The target is a putative TetR family transcriptional regulator from Actinomycetes, possibly a single domain of it. The site lies mostly on helices, with a few loop residues.

Target sequence: MQAEITAVAFDLFDRQGFEATTINQIAAEAGLSRSSFFRYFATKEDVVLLGVEERGLVLRDALAGRPADETPWQALRQALNAIIGVNAENPERALRLSRMMVDTPSLQGRQLQRQNSWQRLLAPELARRLAIAPTDTADPRPRALASAALGCYDAALTVWRDSDGTADLAALLDRAMSVLTG

The starting binder is an antibody Fv: VH: QVQLVQSGAEVKKPGSSVKVSCKASGGTEDVVRISWVRQAPGQGLEWMGGINPVRKTTNYAQKFQGRVTITADESTSTAYMELSSLRSEDTAVYYCARLSYYEDEDSTYNSVFLDIWGQGTTVTVSS VL: QSALTQPASVSASPGQSITISCTGTSSDVGDHFIASWYQQHPGKAPKLLIFDNSKRPSGVSHRFSGSKSGNTASLTISGLQAEDEADYYCSSYLSGGLTVFGTGTKVTVL

All structures and effects described here come from a prediction model and may not reflect real binding. Numbering is sequential along each chain. H: and L: mark the binder's heavy and light chains, and residues without a prefix are the target's.

At the start, the heavy chain covers F38, R39 and Y40 and reaches I23, N24 and R34, while the light chain meets A42, T43 and D46.

## Variant 1: H:100

Q: H:S100, in CDR-H3, grazes F38. How does S to A at position H:100 affect predicted binding?

A: Hardly at all. Alanine grazes F38 too, so the hydroxyl seems dispensable. The starting design remains the running best.

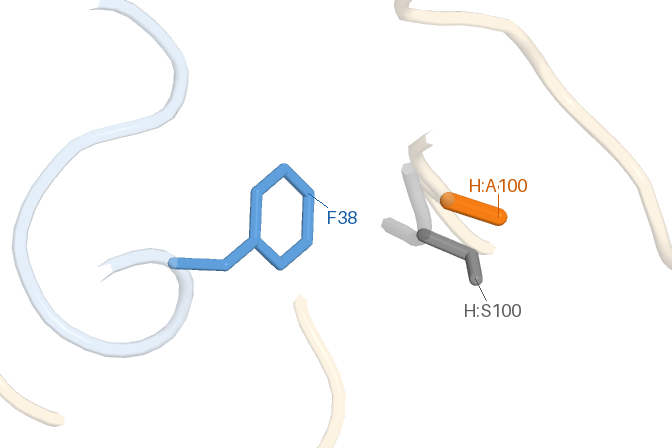
S to A at position H:100 beside F38, with the old side chain gray, the new one orange and the target blue. Throughout, dashed lines are the polar contacts of just the one model drawn; only those that persist from model to model count as bonds in the text.

## Variant 2: H:99

Q: H:L99, in CDR-H3, rests against F38. Is I in place of L at position H:99 predicted to help, hurt or be neutral?

A: It hurts badly, and no reliable pose emerges. Isoleucine is equally hydrophobic but branches nearer the backbone, which may not suit the base of this loop.

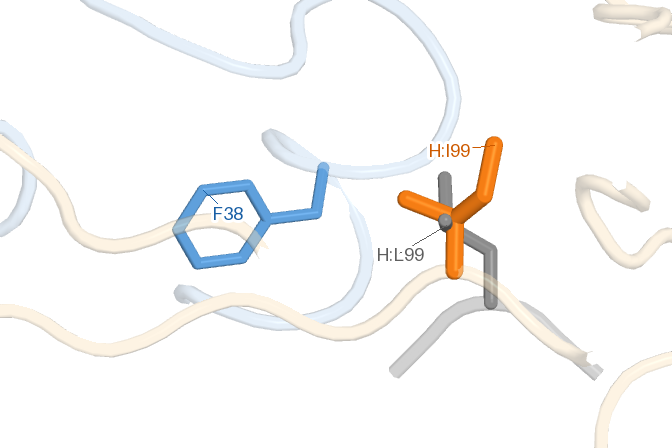
L to I at position H:99 beside F38.

## Variant 3: H:99

Q: Does L to S at position H:99, replacing the same leucine against F38, favour or disfavour modelled binding?

A: It disfavours it. Serine only brushes F38, and H:R55 loses its contacts with L50 and E54. Both replacements suggest that leucine's size and shape matter, so it stays.

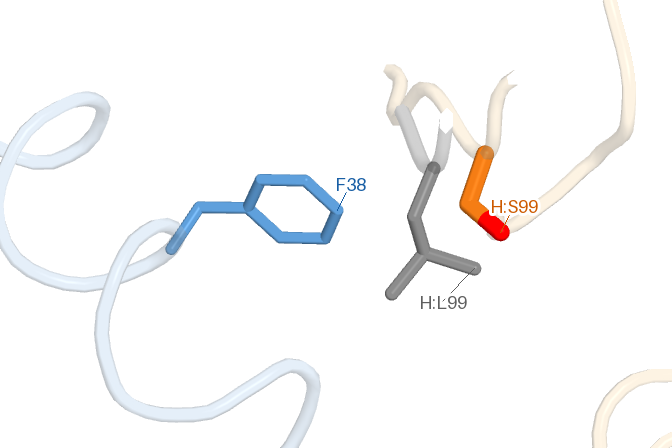
L to S at position H:99 beside F38.

## Variant 4: H:33

Q: H:R33, in CDR-H1, lies against F38 and hydrogen-bonds to its backbone. With R to M at position H:33, is the prediction better, worse or a tie?

A: Better, and this becomes the running best. Methionine packs against F38, F41 and A42, and H:E29 and H:V32 reach R39, although H:L99 leaves F38. A neutral side chain probably suits this hydrophobic patch, near the positive R34 and R39, better than arginine does.

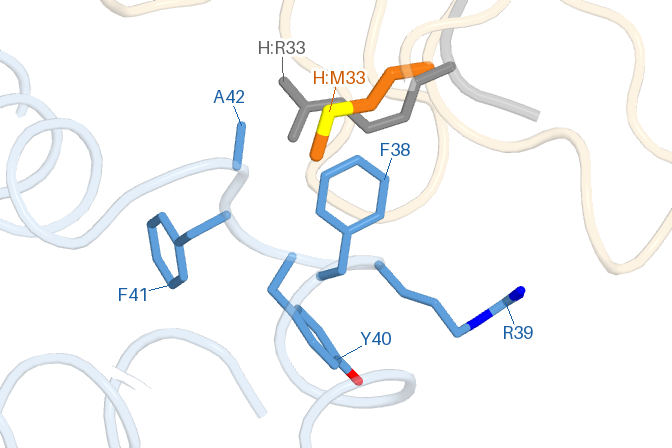
R to M at position H:33 beside F38, R39, Y40, F41 and A42, with the old binder laid onto the new pose.

## Variant 5: H:101 and L:94

Q: H:Y101, in CDR-H3, leans on F38, and L:L94, in CDR-L3, grazes R110. How do Y to D at position H:101 and L to D at position L:94 affect predicted binding?

A: Very negatively, leaving no trustworthy pose. Trading a ring for a charge beside F38 is a plausible cause, but neither mutation is tested alone.

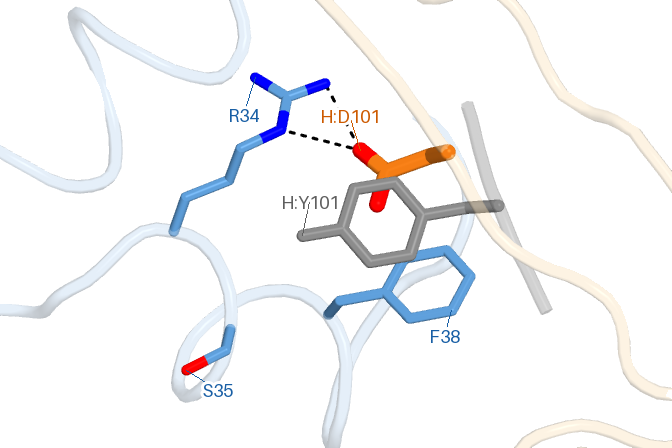
Y to D at position H:101 beside R34, S35 and F38.

## Variant 6: H:103

Q: H:E103, in CDR-H3, forms a salt bridge with R34. Is E to Y at position H:103 expected to help, hurt or be neutral?

A: Neutral, so it is not kept. Tyrosine contacts I23, R34 and F38 and hydrogen-bonds to the N24 backbone. These gains may just offset the lost salt bridge and H:M33's lost contacts with F41 and A42.

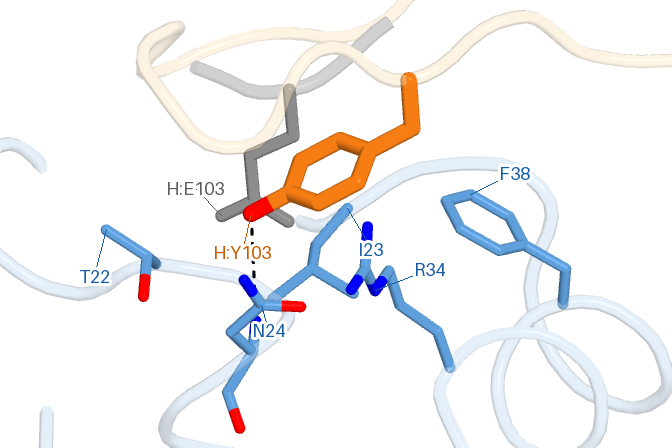
E to Y at position H:103 beside I23, N24, R34 and F38.

## Variant 7: L:94

Q: L:L94 makes only glancing contact with R110. Does L to I at position L:94 favour or disfavour modelled binding?

A: It does neither, and leucine stays. The new hydrogen bond to R110 comes from the binder's backbone, so it probably depends little on which of these side chains is present.

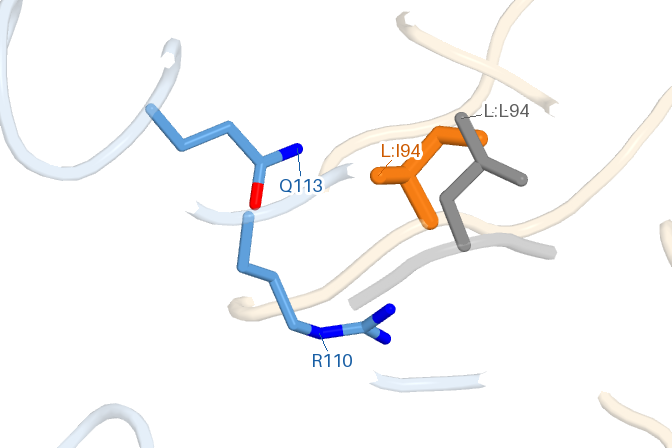
L to I at position L:94 beside R110 and Q113.

## Variant 8: H:55 and H:100

Q: H:R55, in CDR-H2, lies against Q2, Y40 and F41, while H:S100 skims F38. With R to S at position H:55 and S to R at position H:100, is the prediction better, worse or a tie?

A: Far worse. H:S55 hardly reaches Q2, and H:R100 finds no stable partner. Lost packing at one position or unwelcome bulk and charge at the other could be responsible.

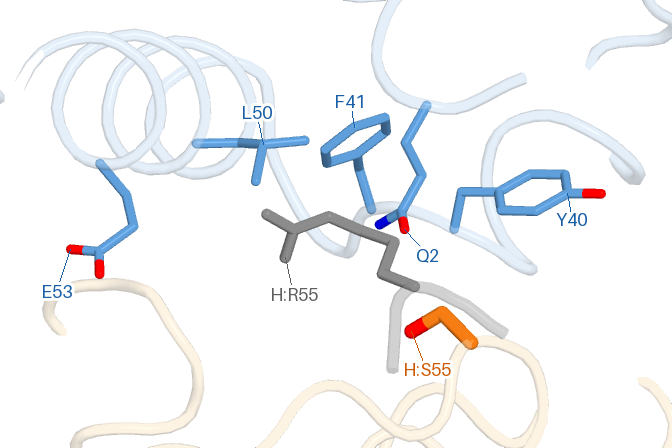
R to S at position H:55 beside Q2, Y40, F41, L50 and E53.

## Variant 9: H:103 and L:96

Q: H:E103 pairs with R34, and L:G96, in CDR-L3, hydrogen-bonds to D46 through its backbone. How do E to Y at position H:103 and G to L at position L:96 affect predicted binding?

A: Positively, and both enter the running best. H:Y103 packs against I23, N24, R34 and F38 and hydrogen-bonds to the I23 backbone. L:L96 keeps the backbone bond and adds packing on D46, L49, L50 and E53.

Since the tyrosine alone ties, the leucine appears to tip the balance, probably by covering hydrophobic surface that glycine cannot. It may still need the tyrosine alongside it.

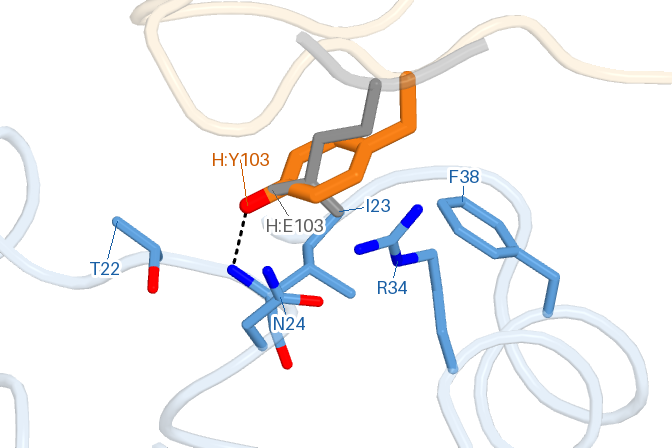
E to Y at position H:103 beside I23, N24, R34 and F38.

## Variant 10: H:33

Q: In the running best, H:M33 no longer holds a steady target contact. Is M to Y at position H:33 predicted to help, hurt or be neutral?

A: Neutral, and methionine stays. Tyrosine just brushes A42. The earlier gain here may owe as much to removing arginine as to methionine's packing.

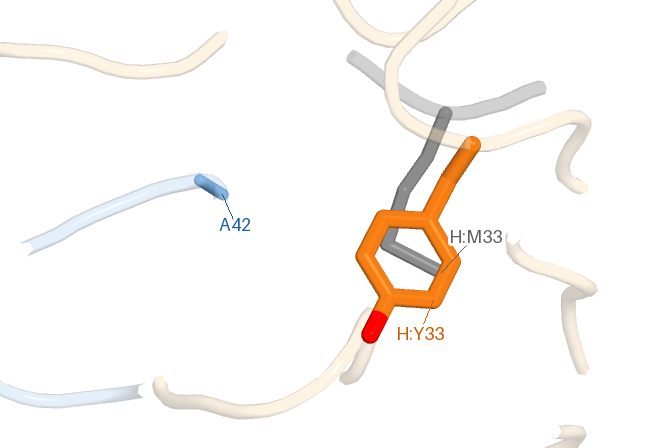
M to Y at position H:33 beside A42.

## Variant 11: H:33 and L:53

Q: Neither H:M33 nor L:N53, in CDR-L2, touches the target consistently. Do M to Y at position H:33 and N to D at position L:53 favour or disfavour modelled binding?

A: They do neither, and are dropped. Both new residues also lack lasting contacts, so the added charge presumably has nothing to pair with.

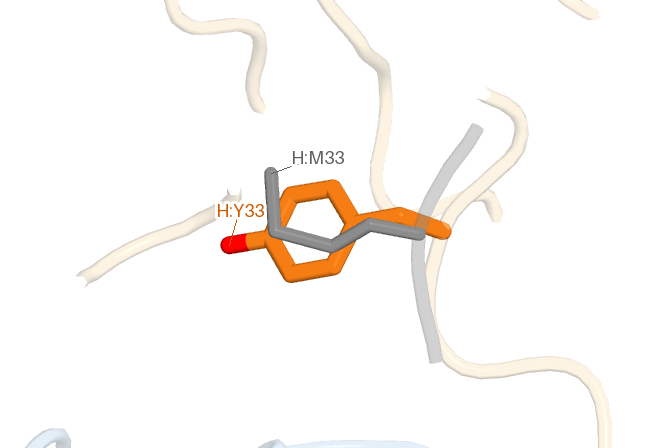
M to Y at position H:33, with no target residue close enough to draw.

## Variant 12: L:95

Q: L:S95, in CDR-L3, lightly touches D46, L49, R110 and Q113. With S to G at position L:95, is the prediction better, worse or a tie?

A: A tie, so serine stays. Glycine still skims D46, L49 and R110, suggesting that the side chain contributes little.

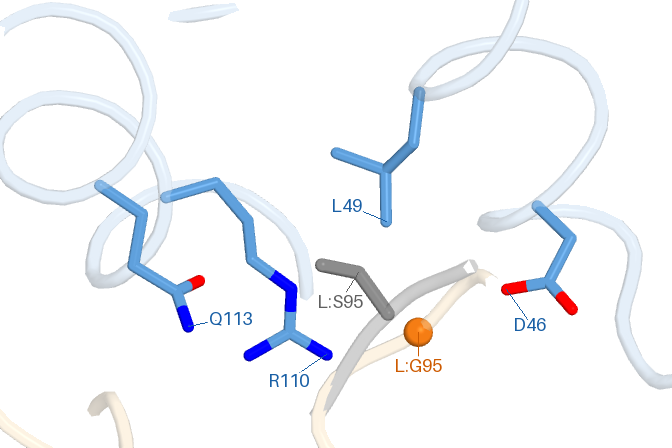
S to G at position L:95 beside D46, L49, R110 and Q113.

## Variant 13: L:98

Q: L:L98, in CDR-L3, grazes Q113. How does L to R at position L:98 affect predicted binding?

A: It doesn't, really, and leucine stays. Arginine makes no steady contact, and L:H32 leaves P105. This position seems too peripheral to matter much.

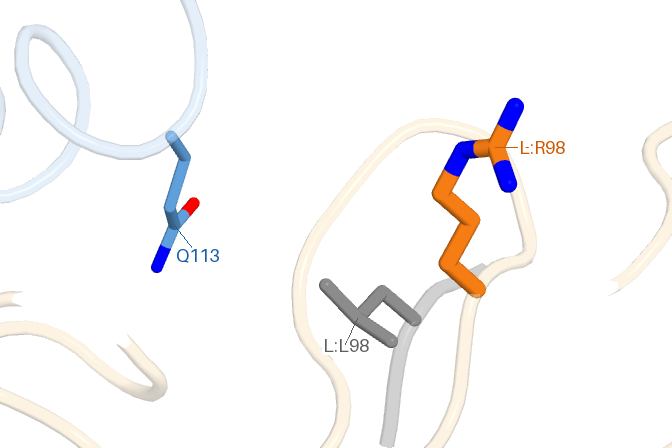
L to R at position L:98 beside Q113.

## Variant 14: H:110 and L:94

Q: H:N110, in CDR-H3, contacts F38 and T43 and hydrogen-bonds to the A42 backbone. L:L94 touches Q113, and its backbone bonds to R110. Are N to D at position H:110 and L to K at position L:94 expected to help, hurt or be neutral?

A: They hurt, and are dropped. The pose shifts, H:D110 trades the asparagine's contacts for a salt bridge with R34, and H:Y103 loses I23. L:K94 keeps the backbone bond but brings a positive charge close to R110. Either the rearrangement or the repulsion could explain the decline.

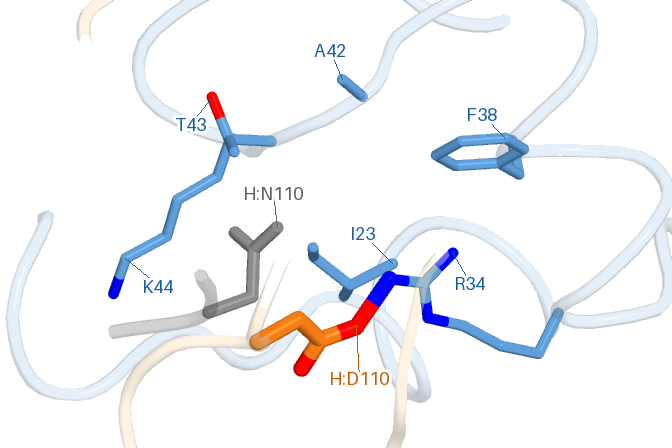
N to D at position H:110 beside R34, F38, A42 and T43.

## Variant 15: H:110 and L:96

Q: H:N110 sits against F38, A42 and T43, and L:L96 covers D46, L49, L50 and E53. Do N to Y at position H:110 and L to I at position L:96 favour or disfavour modelled binding?

A: They strongly disfavour it, and no dependable pose is found. Tyrosine may be too large for the asparagine's space, or isoleucine's branching may disturb CDR-L3. The effects cannot be separated.

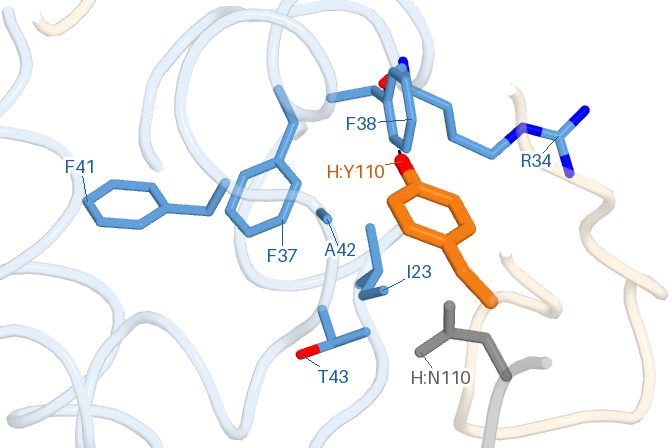
N to Y at position H:110 beside F38, F41, A42 and T43.

## Variant 16: H:54 and L:96

Q: H:V54, in CDR-H2, rests on R39 and Y40, and L:L96 on D46, L49, L50 and E53. With V to F at position H:54 and L to Y at position L:96, is the prediction better, worse or a tie?

A: Worse, so neither is kept. H:F54 retains R39 but loses Y40. L:Y96 gains hydrogen bonds to the backbone of D46, L49 and L50, yet stops packing on L50. Either ring may fit less well than the aliphatic side chain it replaces.

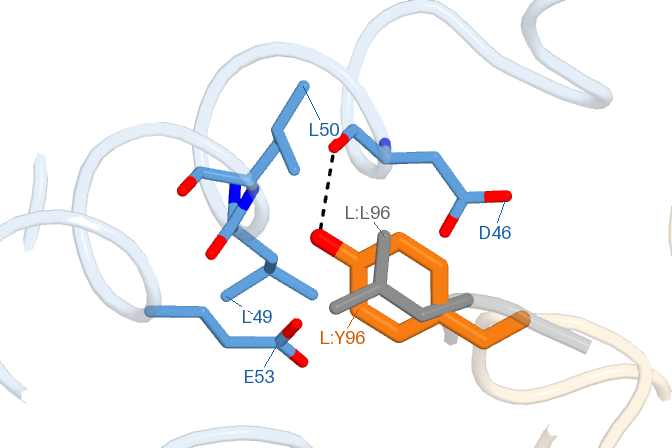
L to Y at position L:96 beside D46, L49, L50 and E53.

## Variant 17: H:112 and L:28

Q: H:V112, in CDR-H3, contacts A42, and L:D28, in CDR-L1, grazes G109 and Q113. How do V to L at position H:112 and D to T at position L:28 affect predicted binding?

A: Very little, and neither is kept. H:L112 still rests on A42, and L:T28 only brushes Q113, so the contacts are largely unchanged.

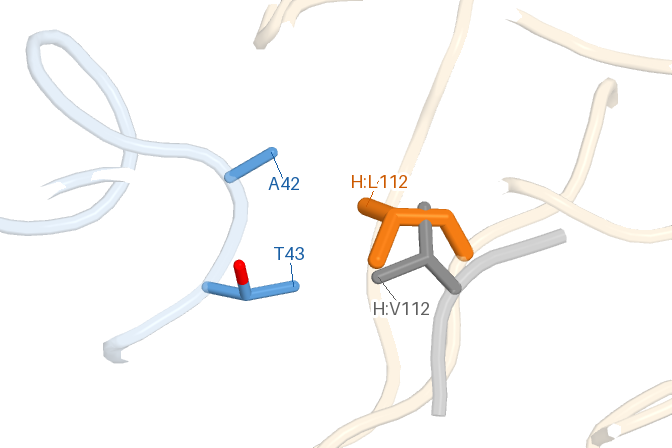
V to L at position H:112 beside A42 and T43.

## What the target wants

The best design overall is variant 9, carrying R to M at position H:33, E to Y at position H:103 and G to L at position L:96. It is predicted to bind far better than the starting design, with a confidently modelled interface.

Final sequence: VH: QVQLVQSGAEVKKPGSSVKVSCKASGGTEDVVMISWVRQAPGQGLEWMGGINPVRKTTNYAQKFQGRVTITADESTSTAYMELSSLRSEDTAVYYCARLSYYYDEDSTYNSVFLDIWGQGTTVTVSS VL: QSALTQPASVSASPGQSITISCTGTSSDVGDHFIASWYQQHPGKAPKLLIFDNSKRPSGVSHRFSGSKSGNTASLTISGLQAEDEADYYCSSYLSLGLTVFGTGTKVTVL

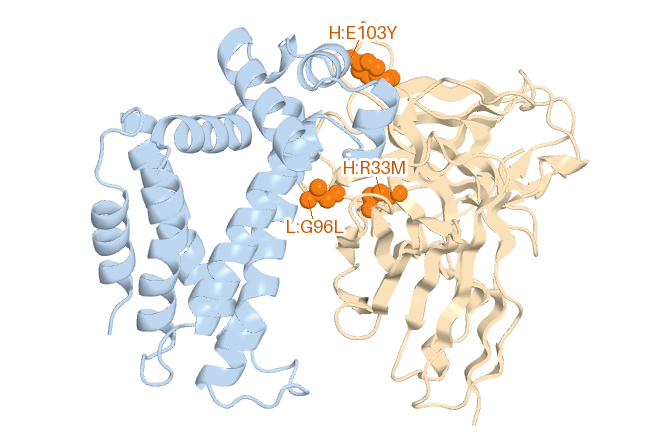
The final complex, with the target pale blue, the binder pale orange and side chains that differ from the start as orange spheres.

The predictions favour uncharged packing around F38, supplied by the rings of H:Y101 and H:Y103 and by H:N110, whose compact amide can also bond to the A42 backbone. Behind these, they favour leucine at H:99 and a neutral side chain at H:33.

On the helix bearing D46, L49 and L50, the predictions favour leucine at L:96, with its backbone bond to D46 intact. L:Y93 bonds to D46 as well and covers A42 and T43. Around R39 and Y40, the favoured design keeps the hydrogen bonds of H:N52, the small hydrophobic H:V54 and the long side chain of H:R55.

The predictions argue against isoleucine or serine at H:99 and arginine at H:33. With less certainty, because these mutations come in pairs, they also discourage replacing H:Y101, H:N110 or L:L96, shortening H:R55, enlarging H:V54, and putting a charge at H:100 or L:94. Mutations at the rim, such as L:95 and L:98, change little, and a new salt bridge or hydrogen bond is no guarantee of better predicted binding when packing is lost with it.